The target is elongation factor 1-beta from Nitrososphaerota, or possibly one domain of it.

Target sequence: MARVVVVMEILPSDPSTNLNDLVERIRGKLPEGFELKGFETKPVAFGLSLVKAVFVIPEEEGAPQKLERIVNGFDEVEEVNVVAMTRL

Starting minibinder sequence: SEEEELKKKYEKLKEILEKMKIAVKNGDFDRFDALLELAKENGLDDLYEELKNSKDPEIKKMYKKFYRLYVARYKYQKRLEKAFEEEEKKLQ

Computed backbone of the complex, before any changes:
Amino acid sequence: MARVVVVMEILPSDPSTNLNDLVERIRGKLPEGFELKGFETKPVAFGLSLVKAVFVIPEEEGAPQKLERIVNGFDEVEEVNVVAMTRL
Amino acid sequence: SEEEELKKKYEKLKEILEKMKIAVKNGDFDRFDALLELAKENGLDDLYEELKNSKDPEIKKMYKKFYRLYVARYKYQKRLEKAFEEEEKKLQ
Repeated sequence: MARVVVVMEILPSDPSTNLNDLVERIRGKLPEGFELKGFETKPVAFGLSLVKAVFVIPEEEGAPQKLERIVNGFDEVEEVNVVAMTRL
Repeated sequence: SEEEELKKKYEKLKEILEKMKIAVKNGDFDRFDALLELAKENGLDDLYEELKNSKDPEIKKMYKKFYRLYVARYKYQKRLEKAFEEEEKKLQ
């Protein structure tokens, strides 16, 4: 059935966080049907970067909230902000 | 000298940081944003690796305080944007 694209900004809790390692650990926690399609690190100020990640998830009740809970479950994540969401 | 100029930059950044803390307490985000730009011009953009990796724990702490203030400002801005969007929807 239809799937949803979620674009998410992920702000680390510490500026020394290895963002690539964090993203790969997030990928490893995704349930079936949830996919990390790609990410980039986005410089924002004075050496600070955030992750801009693109996920594809099922169009099901609660799926976006489940994705946010999984990402927010990491101690290295300070803030999660969904910046775009659209059906495929 | 190179060492004296670096010490002056660190002292200036400490002064700016204290003013940014006050601006946050007062809710003066325009002033906070201007002070952040001043910090960037006074070495924060050029020296962040040296600050972050400094052997001086006070300098490392100063960098972490800039980071925590930036995070607080970012969170507030995102909450404000979300609240504004919700009010716009109610007017439709």

Nothing here is measured in a lab: every structure is modelled, and every effect is judged from the predicted interface.

Step 1 makes Ala39→Leu in the binder's helix 2, and the result is a better predicted binder than the start. The starting design has no reliable placement on the target, whereas Leu39 now rests against Phe46, in a target loop. The longer hydrocarbon side chain probably offers that ring a surface that alanine is too short to provide. Leu39 is carried forward.

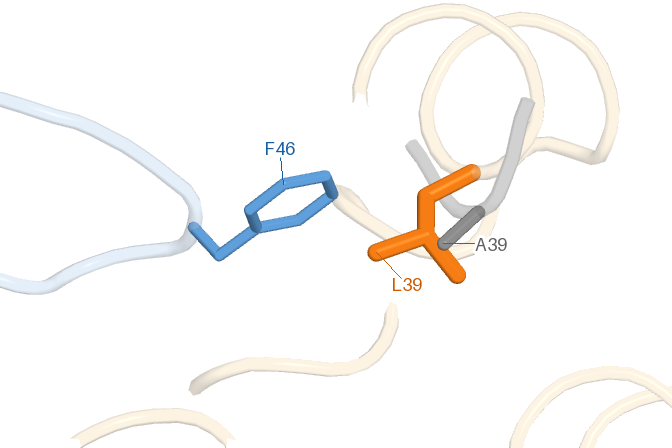
Ala39→Leu beside target Phe46, with the old side chain in gray, the new one in orange and target residues in blue. In every panel, a dashed line is a polar contact in that particular model; the discussion ignores those that don't recur across predictions.

Step 2, Tyr70→Ser in helix 4, performs about as well in silico as the best design so far. The tyrosine lies against target Val44 and Leu48, and serine keeps only Leu48. The binder's Tyr74 picks up both target residues, while its Tyr63 and Phe66 leave Leu48. This reshuffling may compensate for the missing ring. Tyr70 stays.

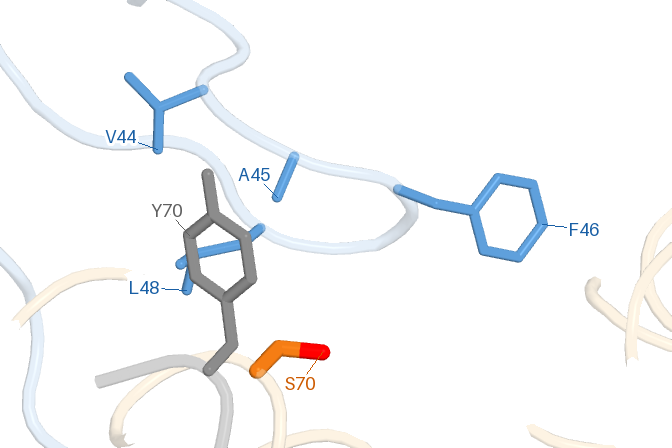
Tyr70→Ser with target Val44, Ala45, Phe46 and Leu48.

In step 3, Lys75→Trp in helix 4 gives a far poorer predicted binder. Lys75 lies along target Glu79 and forms a salt bridge with it; with tryptophan, the complex can no longer be modelled with confidence. A flexible, positive side chain suits this acidic stretch of strand, and a bulky neutral ring cannot replace the charge pairing. The mutation is dropped.

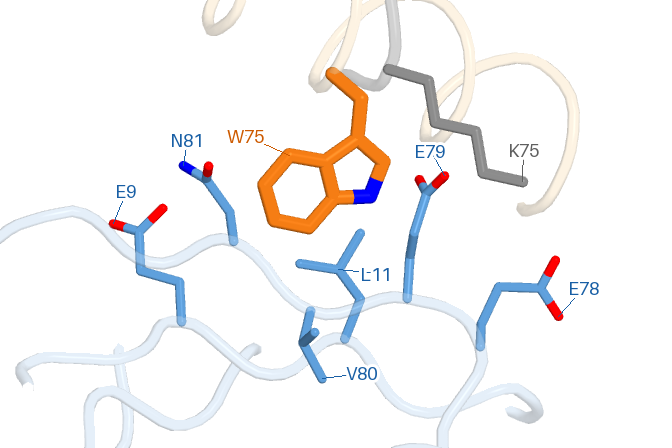
Lys75→Trp with target Glu78, Glu79 and their neighbours.

Step 4 combines Leu44→Thr + Tyr63→Phe, and the pair underperforms in silico. Beforehand, Leu44 in helix 3 only grazes target Phe46, and Tyr63 in helix 4 sits against target Pro15 and Leu48. Afterwards the binder's placement is uncertain. Threonine is smaller and more polar than leucine, and phenylalanine lacks the tyrosine hydroxyl. Either change could be responsible, and neither is kept.

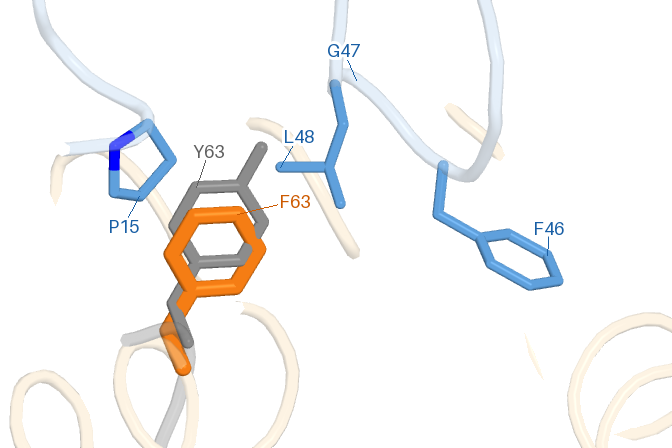
Tyr63→Phe with target Pro15, Phe46, Gly47 and Leu48.

Tyr67→Leu, in step 5, also makes a poorer predicted binder. This helix 4 tyrosine hydrogen-bonds to the backbone of target Pro12 and nestles against Pro12, Ser13, Pro15 and Leu48. The leucine variant finds no dependable binding position. Leucine is hydrophobic but has neither a flat ring nor a hydroxyl, so the site seems to need more than a greasy side chain. Tyr67 is retained.

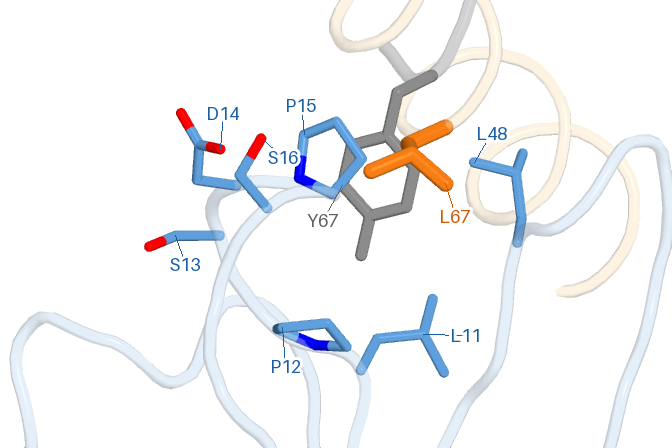
Tyr67→Leu, with the variant laid onto the earlier design's pose, near target Pro12, Ser13, Pro15 and Leu48.

Step 6 introduces Tyr48→Leu + Arg73→Tyr, which outperforms the best design so far in silico. In helix 3, Tyr48 covers target Phe46 and Gly47, while the leucine only brushes Phe46. Position 73 in helix 4 has no consistent target contact either way.

Elsewhere, the binder's Glu49 reaches target Phe46 and Gly47, and its Lys52 hydrogen-bonds to the Gly47 backbone. Its Tyr63 and Phe66 lose target Leu48, and its Tyr67 loses Ser13. The smaller residue at 48 may let helix 3 settle differently against the loop, but the two mutations cannot be credited separately. Both are carried forward.

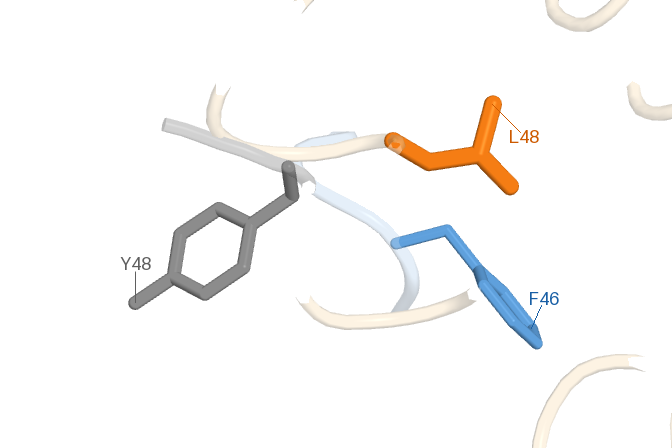
Tyr48→Leu beside target Phe46, with the old binder laid onto the new pose.

With Leu36→Met + Lys64→Tyr, step 7 yields a poorer predicted binder. In helix 2, Met36 keeps the leucine's contact with target Phe46 and adds Ala45. In helix 4, Tyr64 trades the lysine's salt bridge to target Asp14 for a hydrogen bond and packing against Asp14 and Pro15. Other contacts appear too, although the binder's Tyr70 leaves Phe46. The lost charge pair is a plausible cause, but the methionine could contribute. Both are discarded.

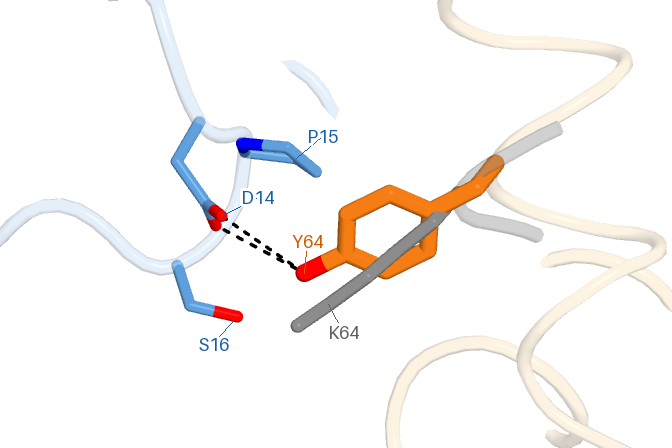
Lys64→Tyr with target Asp14, Pro15 and Ser16.

Step 8 tries Ala83→Ile and leaves predicted binding about the same. Neither residue, far along helix 4, engages the target, so the added hydrophobic bulk has no partner there. Ala83 stays.

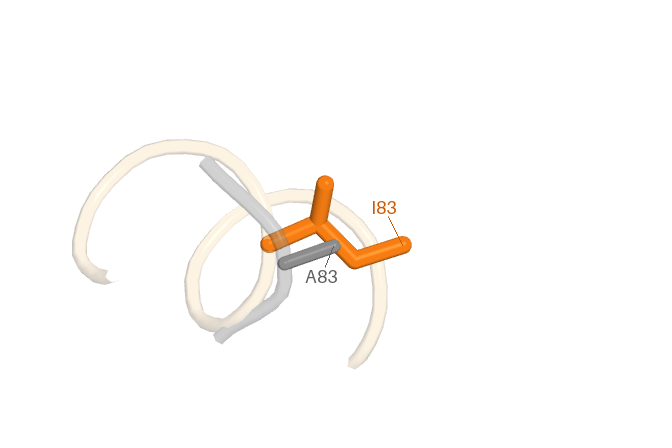
Ala83→Ile, with no target residue close enough to be drawn.

Step 9, Tyr70→Trp + Val71→Ile, underperforms in silico. Both mutations enlarge helix 4 side chains. Tyr70 by now touches target Phe46 and Leu48, and tryptophan shifts to Val44 and Leu48. Ile71 meets target Leu11 and Glu78 just as valine does. The binder's Tyr63 regains target Leu48, and its Tyr74 gains a hydrogen bond to Asn81. Since serine was tolerated at 70 earlier, excess bulk seems a likelier problem than the loss of tyrosine, though it could lie at either position. The pair is set aside.

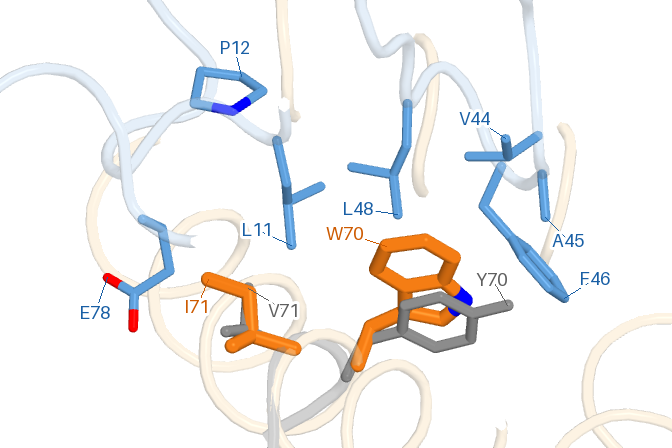
Tyr70→Trp + Val71→Ile with target Leu11, Val44, Phe46, Leu48 and Glu78.

In step 10, Lys25→Glu performs on a par with the best design so far in silico. The mutation reverses a charge in helix 1, where neither side chain makes lasting contact with the target, which probably explains the indifference. Lys25 remains.

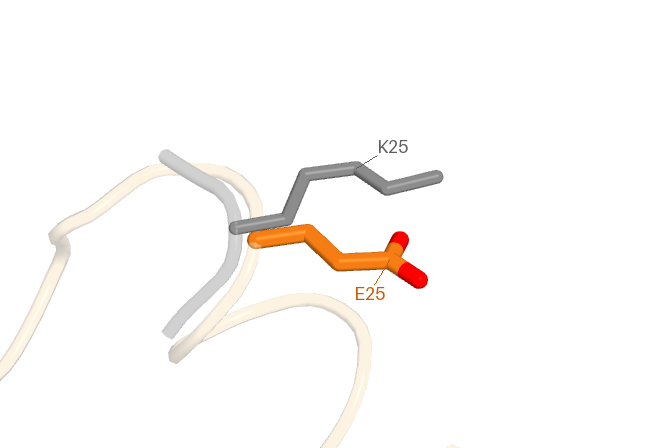
Lys25→Glu, with no target residue near enough to show.

Step 11 places Ala72→Pro in helix 4, and this variant is a better predicted binder. Neither residue holds a contact with the target. Nearby, the binder's Val71 loses target Leu11 and its Tyr74 loses a hydrogen bond to Glu9; its Glu49 also leaves Phe46. The contacts do not explain the gain. Proline lacks the backbone NH that a regular helix uses, so it might bend helix 4 favorably, but that is conjecture. Pro72 is carried forward.

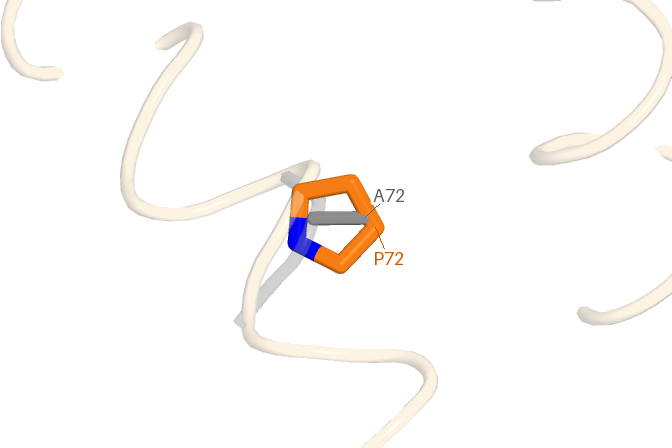
Ala72→Pro, with no target residue within drawing range.

Leu51→Met, in step 12, outperforms the best design so far in silico. This helix 3 position makes no steady target contact before or after. However, the binder's Glu49 returns to target Phe46, and its Lys82 gains a hydrogen bond to target Asn81. The effect appears indirect, perhaps because flexible methionine adjusts how the binder's helices fit together. Met51 is kept.

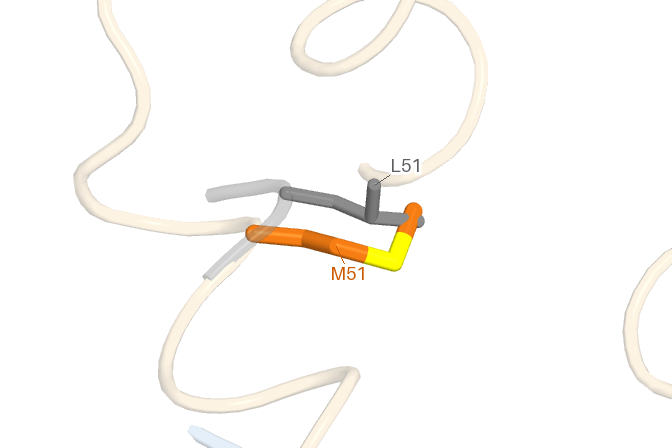
Leu51→Met, with no target residue close enough to appear.

Step 13 pairs Glu49→Gln + Lys75→Pro and produces a far poorer predicted binder. Beforehand, Glu49 leans on target Phe46, while Lys75 lies against target Glu78 and Glu79, now forming its salt bridge with Glu78. The variant has no trustworthy placement. Glutamine preserves the shape of glutamate, whereas proline removes a positive charge and may distort helix 4. Together with step 3, this points to losing Lys75, although the pair does not isolate it. Neither mutation is kept.

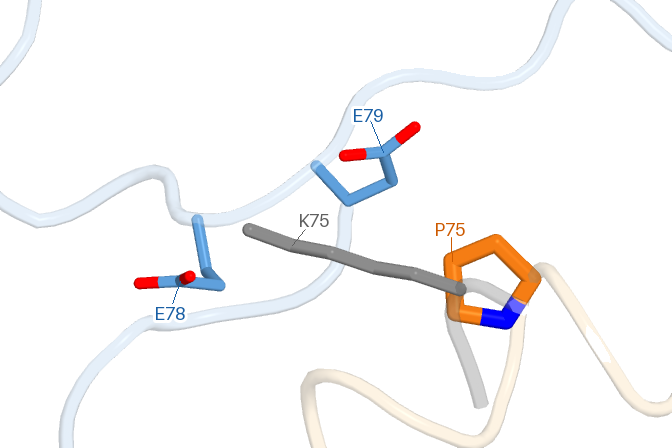
Lys75→Pro with target Glu78 and Glu79.

Step 14 makes Tyr74→Trp in helix 4, which underperforms in silico. The tyrosine sits on target Leu11, Leu50 and Glu79. Tryptophan keeps these and extends to Glu9 and Asn81, and the binder's Val71 regains Leu11. But the binder's Lys75 loses its salt bridge to Glu78, and its Phe66 comes off target Leu48. The larger ring seems to widen its own footprint at its neighbours' expense. Tyr74 stays.

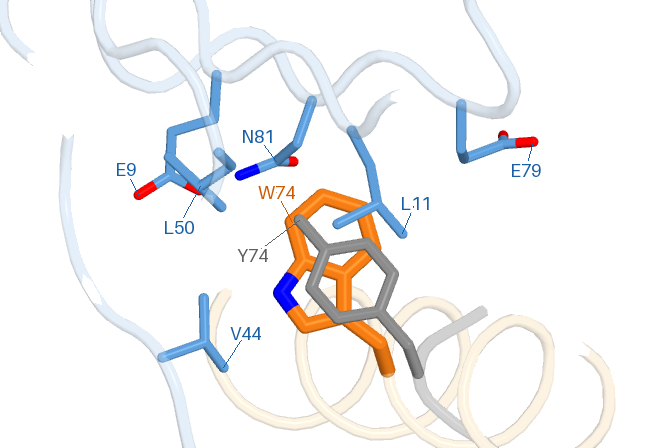
Tyr74→Trp with target Glu9, Leu11, Leu50, Glu79 and Asn81.

In step 15, Tyr63→Ala is a far poorer predicted binder than the best design so far. Tyr63 now rests on target Pro15 and hydrogen-bonds to the backbone of target Phe46, Gly47 and Leu48; alanine keeps none of this. The binder's Tyr70 also leaves Phe46 and hydrogen-bonds to the Val44 backbone, and small gains at Gly47 and Ser13 do not make up the loss. Tyr63 appears to tie two target loops together through its ring and hydroxyl. That is compatible with step 4, though phenylalanine was never tried alone. The tyrosine is retained.

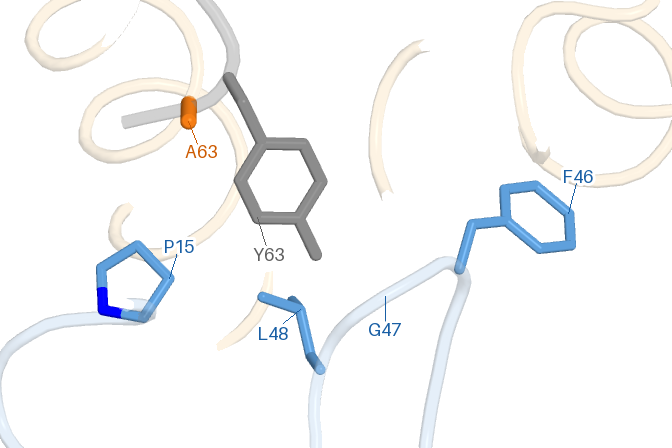
Tyr63→Ala with target Pro15, Phe46, Gly47 and Leu48.

Step 16, Lys52→Ser in helix 3, is about an equally good predicted binder. Serine still touches target Gly47 but lacks the lysine's hydrogen bond to its backbone, and the binder's Glu49 moves from Phe46 to Gly47. That hydrogen bond therefore seems dispensable. Lys52 stays.

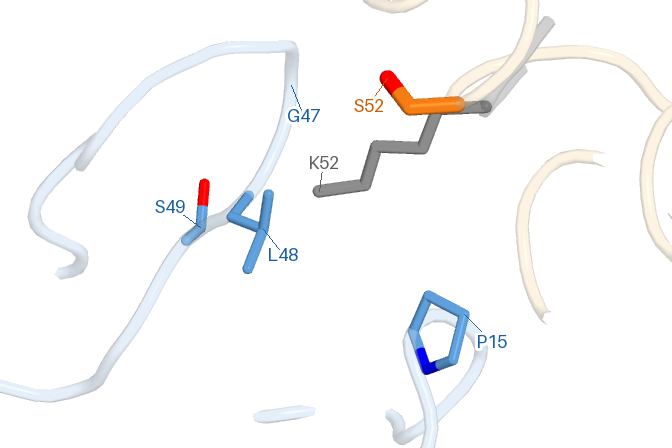
Lys52→Ser with target Pro15, Gly47, Leu48 and Ser49.

The best design overall is the one from step 12, carrying Ala39→Leu + Tyr48→Leu + Leu51→Met + Ala72→Pro + Arg73→Tyr. It is a far better predicted binder than the start, and its interface is modelled with confidence.

Final sequence: SEEEELKKKYEKLKEILEKMKIAVKNGDFDRFDALLELLKENGLDDLLEEMKNSKDPEIKKMYKKFYRLYVPYYKYQKRLEKAFEEEEKKLQ

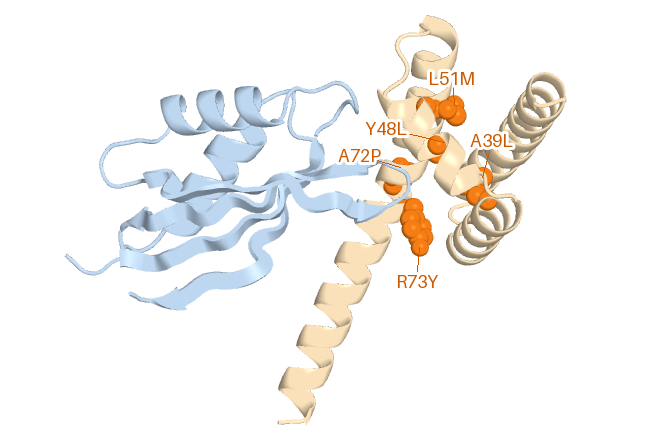
The final complex, with the target in pale blue, the binder in pale orange and the side chains that differ from the start as orange spheres.

The predictions favor a binder that surrounds target Phe46 with hydrocarbon. The binder's Leu36, Leu39, Leu48, Phe66 and Tyr70 do this, helped by Lys40, Asp45 and Glu49, and leucine is clearly preferred to alanine at 39. Along helix 4, the predictions favor tyrosine at 63 and 67, where rings lie against target Pro15 and hydroxyls can reach loop backbone, and at 74, over target Leu11 and Leu50.

The target's acidic residues are met by lysines: binder Lys75 with Glu78 and Glu79, Lys64 with Asp14, and Lys78 with Glu9. The evidence is strongest for Lys75, partial for Lys64 and only structural for Lys78. Away from the contact surface, Pro72 and Met51 are favored, apparently through indirect effects, while the changes tried at 25 and 83 make little difference.

The predictions argue against replacing Tyr63 or Tyr67 with smaller nonpolar residues, giving up the charge at 75, or adding bulk at 74 or at 70 and 71 together, even when the larger side chains bring new contacts.